Nanobody side chains against a helical face of Cas2

A phenylalanine offers its aromatic ring from a helix of the bacterial CRISPR-associated endoribonuclease Cas2, the target of this nanobody. Beside it lies a low stretch of glycine, alanine and serine, with arginines nearby.

Target sequence: MSMTVVVTRNVSARVRGFLASAMLEVAPGVYTAPRISPAVRERVWAVLSDWFPNEDEASIVMVYQQRDLAGGQAVLTLGSPPIDFVEVDGLVLARRNPSCTER

Starting nanobody: QVQLQESGGGLVQPGGSLRLSCAASGFPSEPLALYWVRQAPEKGLEWVSTIVSITGKTYYKDSVKGRFTVSRDNAKNTLYLQMNSLKPEDAAQYYCAALYITDDELNIYRGQGTQVTVSS

A model of the two together, with the target as the first chain:
Amino acid sequence: MSMTVVVTRNVSARVRGFLASAMLEVAPGVYTAPRISPAVRERVWAVLSDWFPNEDEASIVMVYQQRDLAGGQAVLTLGSPPIDFVEVDGLVLARRNPSCTER
Amino acid sequence: QVQLQESGGGLVQPGGSLRLSCAASGFPSEPLALYWVRQAPEKGLEWVSTIVSITGKTYYKDSVKGRFTVSRDNAKNTLYLQMNSLKPEDAAQYYCAALYITDDELNIYRGQGTQVTVSS
């Protein structure tokens, strides 16, 4: 089990209630789960993905530990452009992919 | 063995009140959250309200906030929805649902529903 963080913007009360039931809200729109299994994490993301088309001008970002990726983390997004991590001189930097934000 | 049974639906005039009940049984442990959802004819399911089990915090769809109150009996296993100032747009089949983790799965269980009709 590993730490999972979900950060939201402009999500409905339905989404906030769901996340508050499965995770700990540590700040408005910021949810953490220090010991969530990969199976439950994937289910949480599936529910958010299923509901997201009904959200208006919202965004959701999920971050969790993934040792095989640059920066040691996976980042999943809804309603915002994908984020790539690159390593430059031992630093891990974030890079936005501008071609994914057409709407 | 998980069972959710809704009751308390019926016919009410606009501006009237109803109290829905949901009896829950067969869960091996406490559900994470309990929900009310509804479905009007030829429409999809619409979320109405949530109560989080651990904190007791409640959440409402904007159009029902201030009119509906979700609550849970301290003796457990019963969820309520107090519906006041009912409008024609509130008419629907109302379902309760429970969010629960079994093994490594996160599941949502739903009952069979109870009908609410609002007409003059």

That phenylalanine is the target's Phe18. Both chains are numbered sequentially, without an antibody numbering scheme, and CDR1, CDR2 and CDR3 are the binder's variable loops. Every structure and binding outcome here is computed, and none is measured.

In the starting model, the binder's framework residue Trp47 rests against target Ala13 and Arg14. Val52 and Tyr59 of CDR2 cover the low stretch, while CDR3 reaches target Phe18, Ala39, Val40 and Arg43. Each trial makes replacements in the binder and is compared with the best design so far, from which it is built.

Trial 1. What comes of changing Leu99 to Tyr in CDR3? Prediction: Modelled affinity rises, and Tyr99 is carried forward. Both side chains lie against target Phe18, and an aromatic ring may suit that partner better than leucine does. The gain comes even though binder Leu106 loses its backbone hydrogen bond to target Arg43.

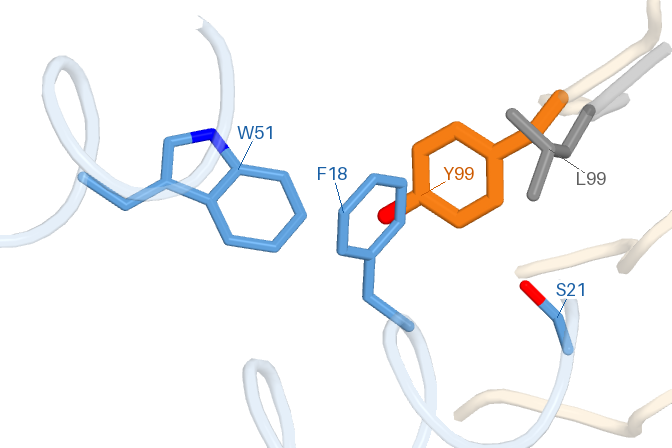
Leu99 to Tyr, with the old side chain gray, the new one orange, and target Phe18, Ser21 and Trp51 blue. In every panel, a dashed line is a polar contact in that particular model; the discussion ignores those that don't recur across predictions.

Trial 2. How does the design respond to Leu32 to Thr in CDR1? Prediction: Computed affinity falls, so Leu32 stays. Leucine spans target Ser21 and Ala22, whereas the shorter, more polar threonine reaches only Ser21 and probably fits less well. CDR3 also adjusts: Ile101 meets target Ala22, Asp103 meets target Arg35 and forms a backbone-to-backbone hydrogen bond with target Ser37, and Asp104 loses its hydrogen bond to that serine.

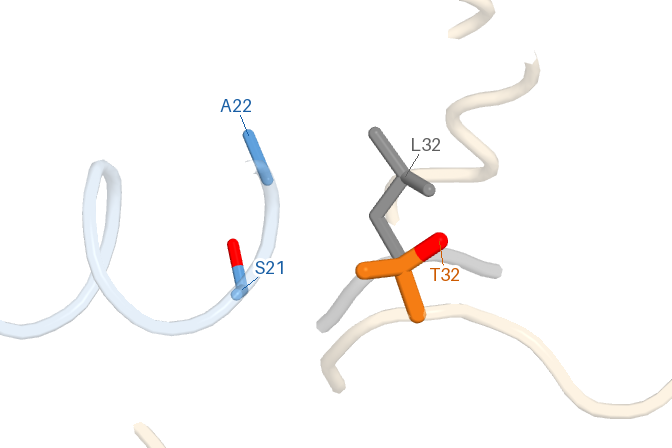
Leu32 to Thr beside target Ser21 and Ala22.

Trial 3. What does Leu106 to Tyr do in CDR3? Prediction: There is a large fall in expected affinity, and the replacement is dropped. Leu106 sits against target Phe18 and Arg43, but the tyrosine variant cannot be placed reliably on the target. A longer, rigid ring may be too much for the space that leucine fills.

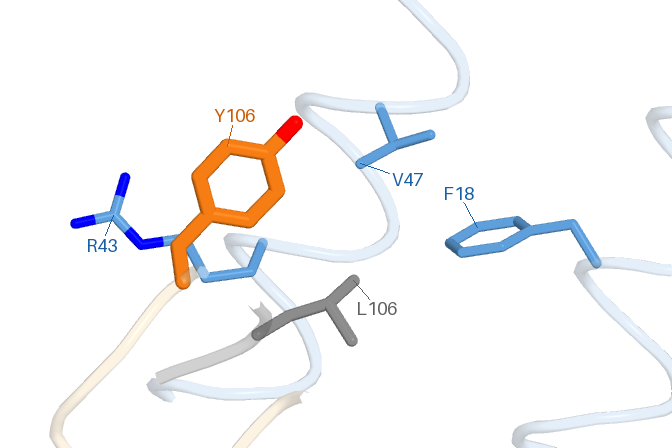
Leu106 to Tyr, laid onto the earlier design's pose, with target Phe18, Arg43 and Val47.

Trial 4. What if Leu32 to Tyr in CDR1 accompanies Asp104 to Phe in CDR3? Prediction: The pair sharply lowers predicted affinity, and neither is kept. Beforehand, Leu32 contacts target Ser21 and Ala22, and Asp104 hydrogen-bonds to Ser37 in a target loop. Afterwards, the binder's position is uncertain. A phenylalanine side chain cannot make that bond, and tyrosine may crowd the helix, but their effects cannot be separated.

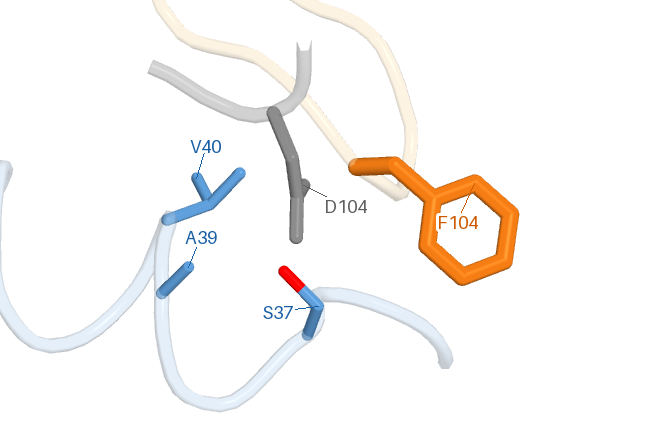
Asp104 to Phe near target Ser37, Ala39 and Val40.

Trial 5. How do Ile101 to Trp and Leu106 to His fare together in CDR3? Prediction: Modelled affinity falls steeply, and both are discarded. Ile101 originally meets target Val40, and Leu106 meets target Phe18 and Arg43. No dependable complex emerges for the variant. The bulk of tryptophan, the polarity of histidine, or both could upset this largely nonpolar packing.

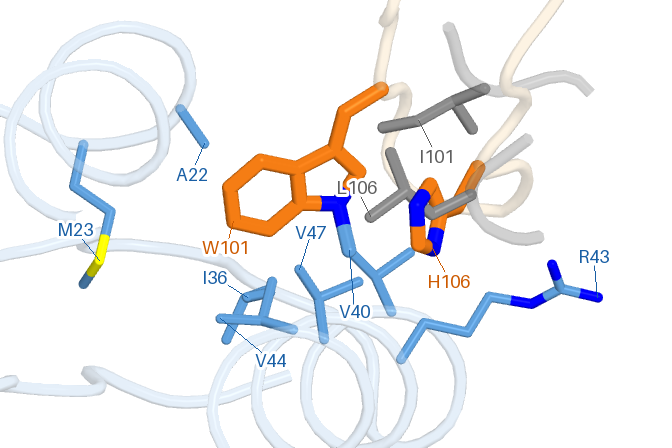
Ile101 to Trp and Leu106 to His among target residues including Ala22, Val40, Arg43 and Val47.

Trial 6. What follows from Leu32 to Thr in CDR1 with Tyr59 to Gln in CDR2? Prediction: Expected affinity falls a long way, and the pair is set aside. Leu32 lies against target Ser21 and Ala22, and Tyr59 across target Arg16, Gly17 and Ala20, but the variant has no trustworthy placement. Thr32 alone costs less in trial 2, which suggests that losing the tyrosine ring adds to the damage.

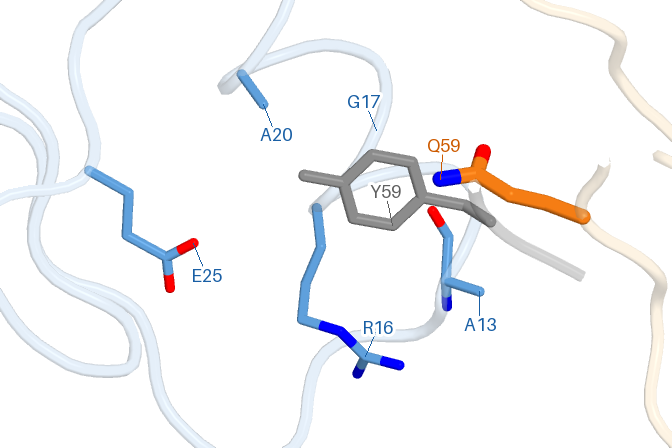
Tyr59 to Gln with target Ala13, Arg16, Gly17, Ala20 and Glu25.

Trial 7. What is the effect of Leu32 to Val in CDR1? Prediction: Computed affinity falls heavily, and leucine remains. Its contacts with target Ser21 and Ala22 give way to an unresolved interface. Valine is also nonpolar but is shorter, so reach and shape appear to matter here. The contacts do not explain why it fares worse than the similarly sized threonine.

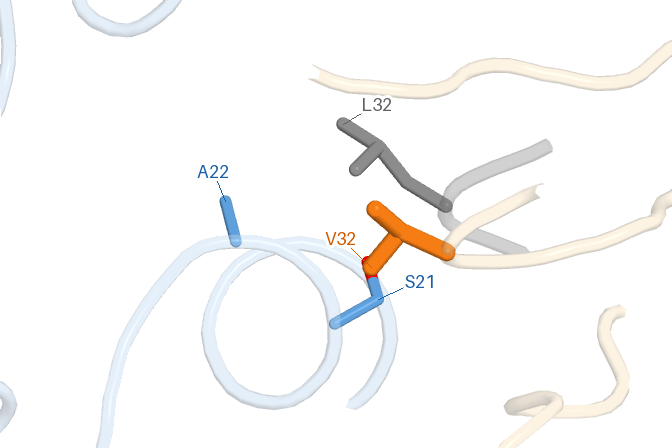
Leu32 to Val next to target Ser21 and Ala22.

Trial 8. Where does Ala33 to Asp in CDR1 leave the design? Prediction: It is far lower in predicted affinity, so Ala33 is retained. Alanine only grazes target Ser21, and with aspartate the model finds no convincing arrangement. A light contact can still mark a tight space, where a larger, charged group might clash or be cut off from water.

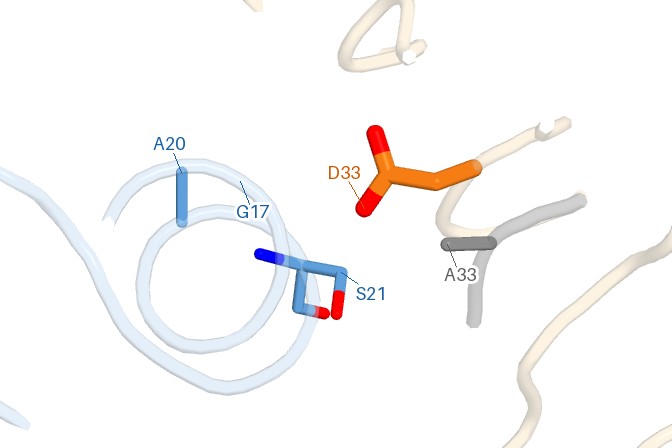
Ala33 to Asp near target Gly17, Ala20 and Ser21.

Trial 9. What happens with Tyr59 to Trp in CDR2 and Glu105 to Arg in CDR3? Prediction: Modelled affinity falls, and neither goes forward. Tryptophan keeps tyrosine's contacts with target Arg16 and Gly17 but trades Ala20 for Ala13. Glu105 has no lasting partner on the target, and Arg105 just brushes target Val40. Either the altered ring contacts or the charge reversal could be responsible.

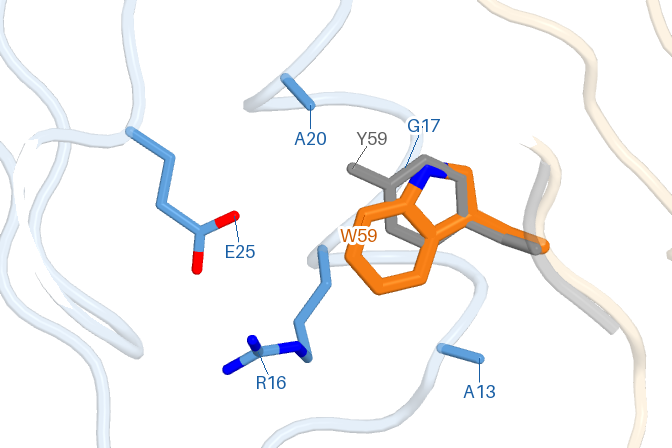
Tyr59 to Trp with target Ala13, Arg16, Gly17, Ala20 and Glu25.

Trial 10. How does Thr102 to Asp in CDR3 fare? Prediction: Expected affinity rises, and Asp102 joins the best design so far. Neither threonine nor aspartate touches the target consistently, so direct contacts do not explain the gain. Aspartate might favor a useful loop shape or complement the target's arginines from a distance.

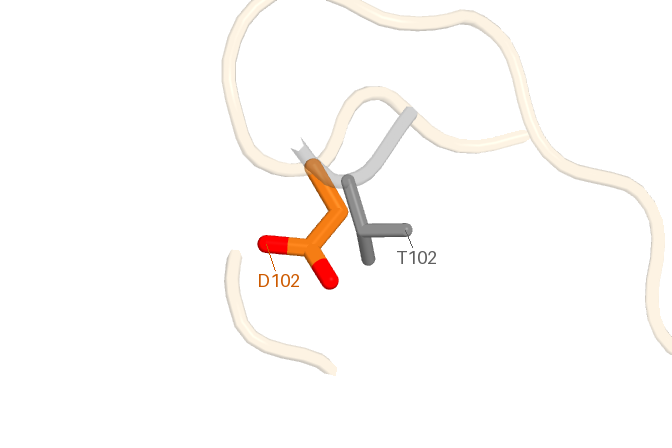
Thr102 to Asp, with no target residue close enough to be drawn.

Trial 11. What comes of Ile54 to Arg in CDR2 together with Tyr99 to Arg in CDR3? Prediction: The pair raises computed affinity, and both are carried forward. Ile54 makes no persistent contact, whereas Arg54 hydrogen-bonds to the target backbone at Ala20 and Met23, where the helix gives way to a loop. Arginine's long side chain is well suited to reaching backbone carbonyls. Tyr99 by now touches target Phe18 and Trp51, and Arg99 keeps only Phe18, possibly through attraction between its positive charge and the ring. Neither replacement can take the credit alone.

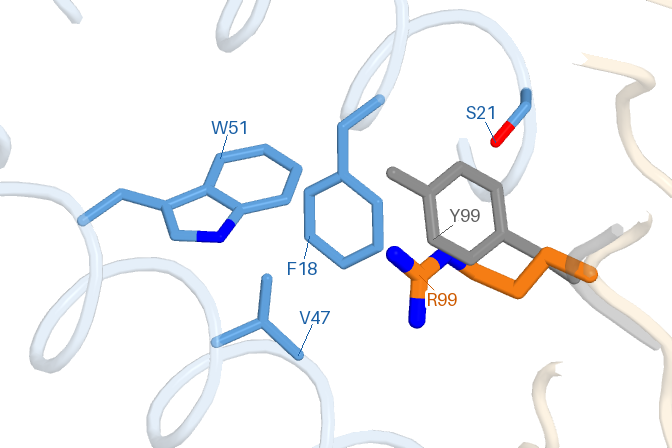
Tyr99 to Arg with target Phe18, Ser21, Val47 and Trp51.

Trial 12. What does Val52 to Gln do in CDR2? Prediction: A steep fall in modelled affinity leaves Val52 in place. Valine sits against target Ala20 and Ser21, while the glutamine variant settles into no clear position. These small target residues probably let the helix come close, favoring a compact nonpolar partner over a longer polar one.

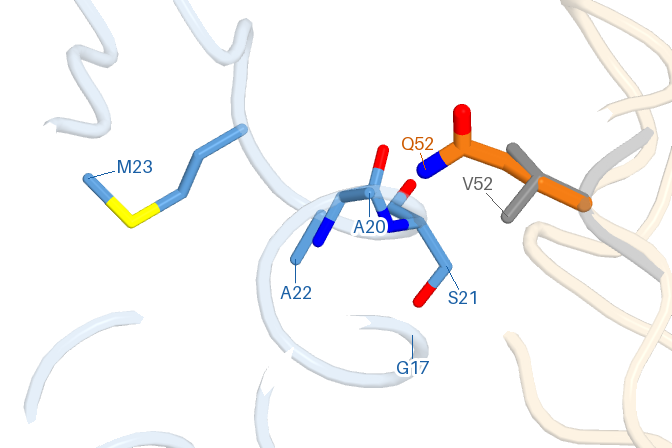
Val52 to Gln, laid onto the earlier design's pose, with target residues including Ala20 and Ser21.

Trial 13. How does the design respond to Leu32 to His in CDR1? Prediction: Its expected affinity falls, and histidine is not kept. Leucine's packing against target Ser21 and Ala22 dwindles to a glancing touch on Ser21, suggesting that the flat, polar ring fits less well. In CDR3, Ile101 gains contact with target Ala22 and Val40, and Asp103 gains a backbone hydrogen bond to target Ser37, without making up the difference.

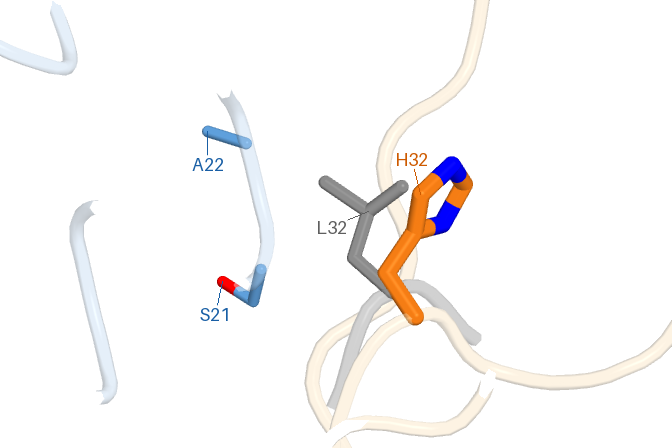
Leu32 to His beside target Ser21 and Ala22.

Trial 14. What if Lys57 to Glu in CDR2 is combined with Arg99 to Gly in CDR3? Prediction: Computed affinity falls sharply, and both are dropped. Lys57 lightly touches Glu25 on a target strand, and Arg99 leans on target Phe18. The variant's contacts are too uncertain to read. Glu57 might repel Glu25, and glycine leaves no side chain to cover Phe18, so either could contribute.

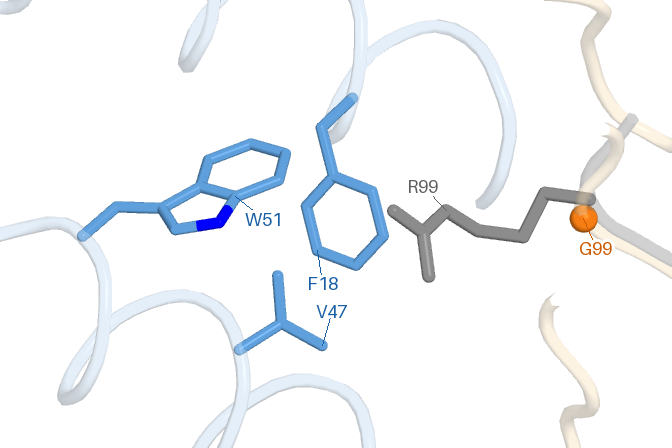
Arg99 to Gly near target Phe18, Val47 and Trp51.

Trial 15. What follows from Arg99 to Lys and Asp104 to Arg, both in CDR3? Prediction: The result is a large fall in modelled affinity, and neither is retained. With no reliable complex, neither the Arg99 contact with target Phe18 nor the Asp104 bond to target Ser37 has a clear successor. Lysine keeps the charge but lacks arginine's flat end, while Arg104 reverses a charge near an arginine-bearing surface. The trial cannot show whether lysine alone would serve.

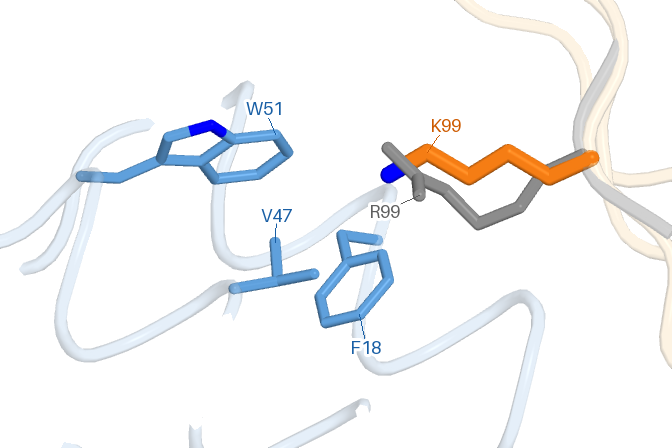
Arg99 to Lys, laid onto the earlier design's pose, with target Phe18, Val47 and Trp51.

Trial 16. How do Ala33 to Asn in CDR1 and Tyr59 to Glu in CDR2 fare? Prediction: Together they greatly lower expected affinity and are discarded. Ala33 skims target Ser21 and Tyr59 now covers target Arg16 and Gly17, but the variant cannot be positioned with any certainty. Asparagine may crowd the helix, and glutamate gives up the ring's broad surface. Any attraction between Glu59 and target Arg16 fails to rescue the pair.

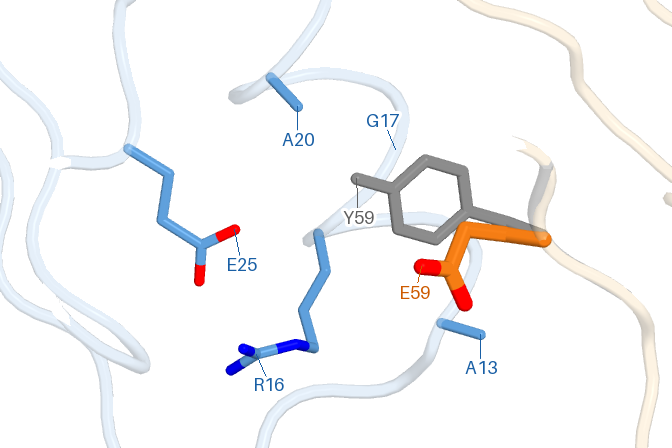
Tyr59 to Glu, laid onto the earlier design's pose, with target residues including Arg16, Gly17 and Glu25.

Trial 17. What is the effect of Tyr59 to Gln alone in CDR2? Prediction: Computed affinity falls heavily, so Tyr59 stays. Without the ring over target Arg16 and Gly17, no well-defined complex is predicted. This isolates a replacement that is paired in trial 6. Glycine leaves the helix backbone exposed, and a flat ring probably covers it better than a flexible polar chain can.

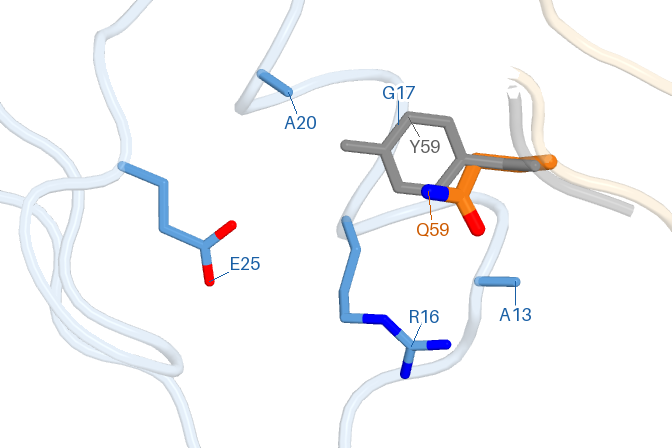
Tyr59 to Gln near target Ala13, Arg16, Gly17, Ala20 and Glu25.

Trial 18. What happens with Ser29 to Phe in CDR1 and Arg99 to Tyr in CDR3? Prediction: Modelled affinity falls far below that of the best design so far, and neither is kept. Position 29 has no regular target contact before or after, and Tyr99 meets target Phe18 as arginine does, so the contacts leave the loss unexplained. Tyrosine's showing in trial 1 casts some suspicion on Phe29, which might reshape CDR1, but neither change is tested alone in this design.

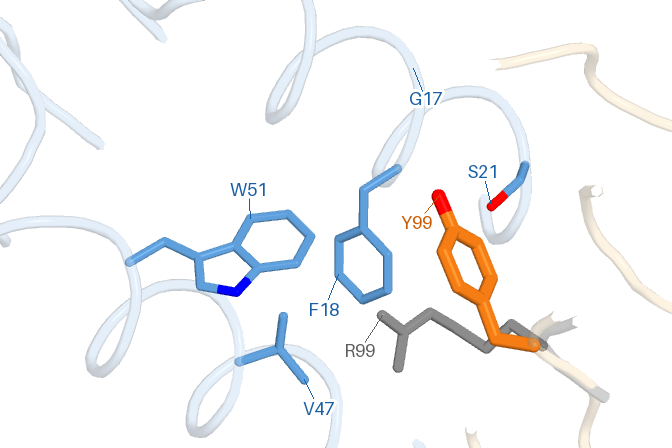
Arg99 to Tyr with target Gly17, Phe18, Ser21, Val47 and Trp51.

The best design overall is that of trial 11, which differs from the start by Ile54 to Arg, Leu99 to Arg and Thr102 to Asp. Its predicted affinity is far above the starting nanobody's, and its interface is modelled with confidence.

Final nanobody: QVQLQESGGGLVQPGGSLRLSCAASGFPSEPLALYWVRQAPEKGLEWVSTIVSRTGKTYYKDSVKGRFTVSRDNAKNTLYLQMNSLKPEDAAQYYCAARYIDDDELNIYRGQGTQVTVSS

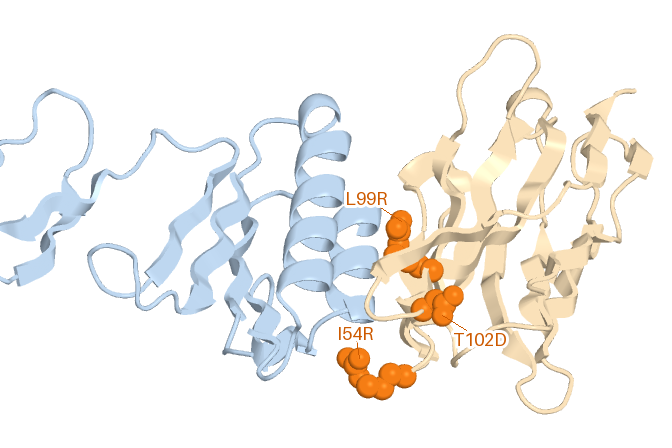
The whole final complex, with the target pale blue, the binder pale orange, and side chains that differ from the start as orange spheres.

Against this target, the predictions favor a binder that fits the low helical stretch closely: leucine at 32 against target Ser21 and Ala22, a small alanine at 33, compact valine at 52 against target Ala20 and Ser21, and a tyrosine ring at 59 over target Arg16 and Gly17. Binder Trp47 covers target Ala13 and Arg14, though no alternative is tried there.

Around target Phe18, they favor leucine at 106, which also meets target Arg43, and a side chain with a flat face at 99. The best combination pairs Arg99 with Arg54, which hydrogen-bonds to the target backbone. Binder Asp104 supplies a hydrogen bond to target Ser37, although its value is never tested alone, and Asp102 helps without a steady contact.

The predictions argue against shorter or ring-bearing side chains at 32, aspartate at 33, glutamine at 52 or 59, and tyrosine at 106. At these positions, matching the target's shape appears to count for more than adding bulk or polar groups.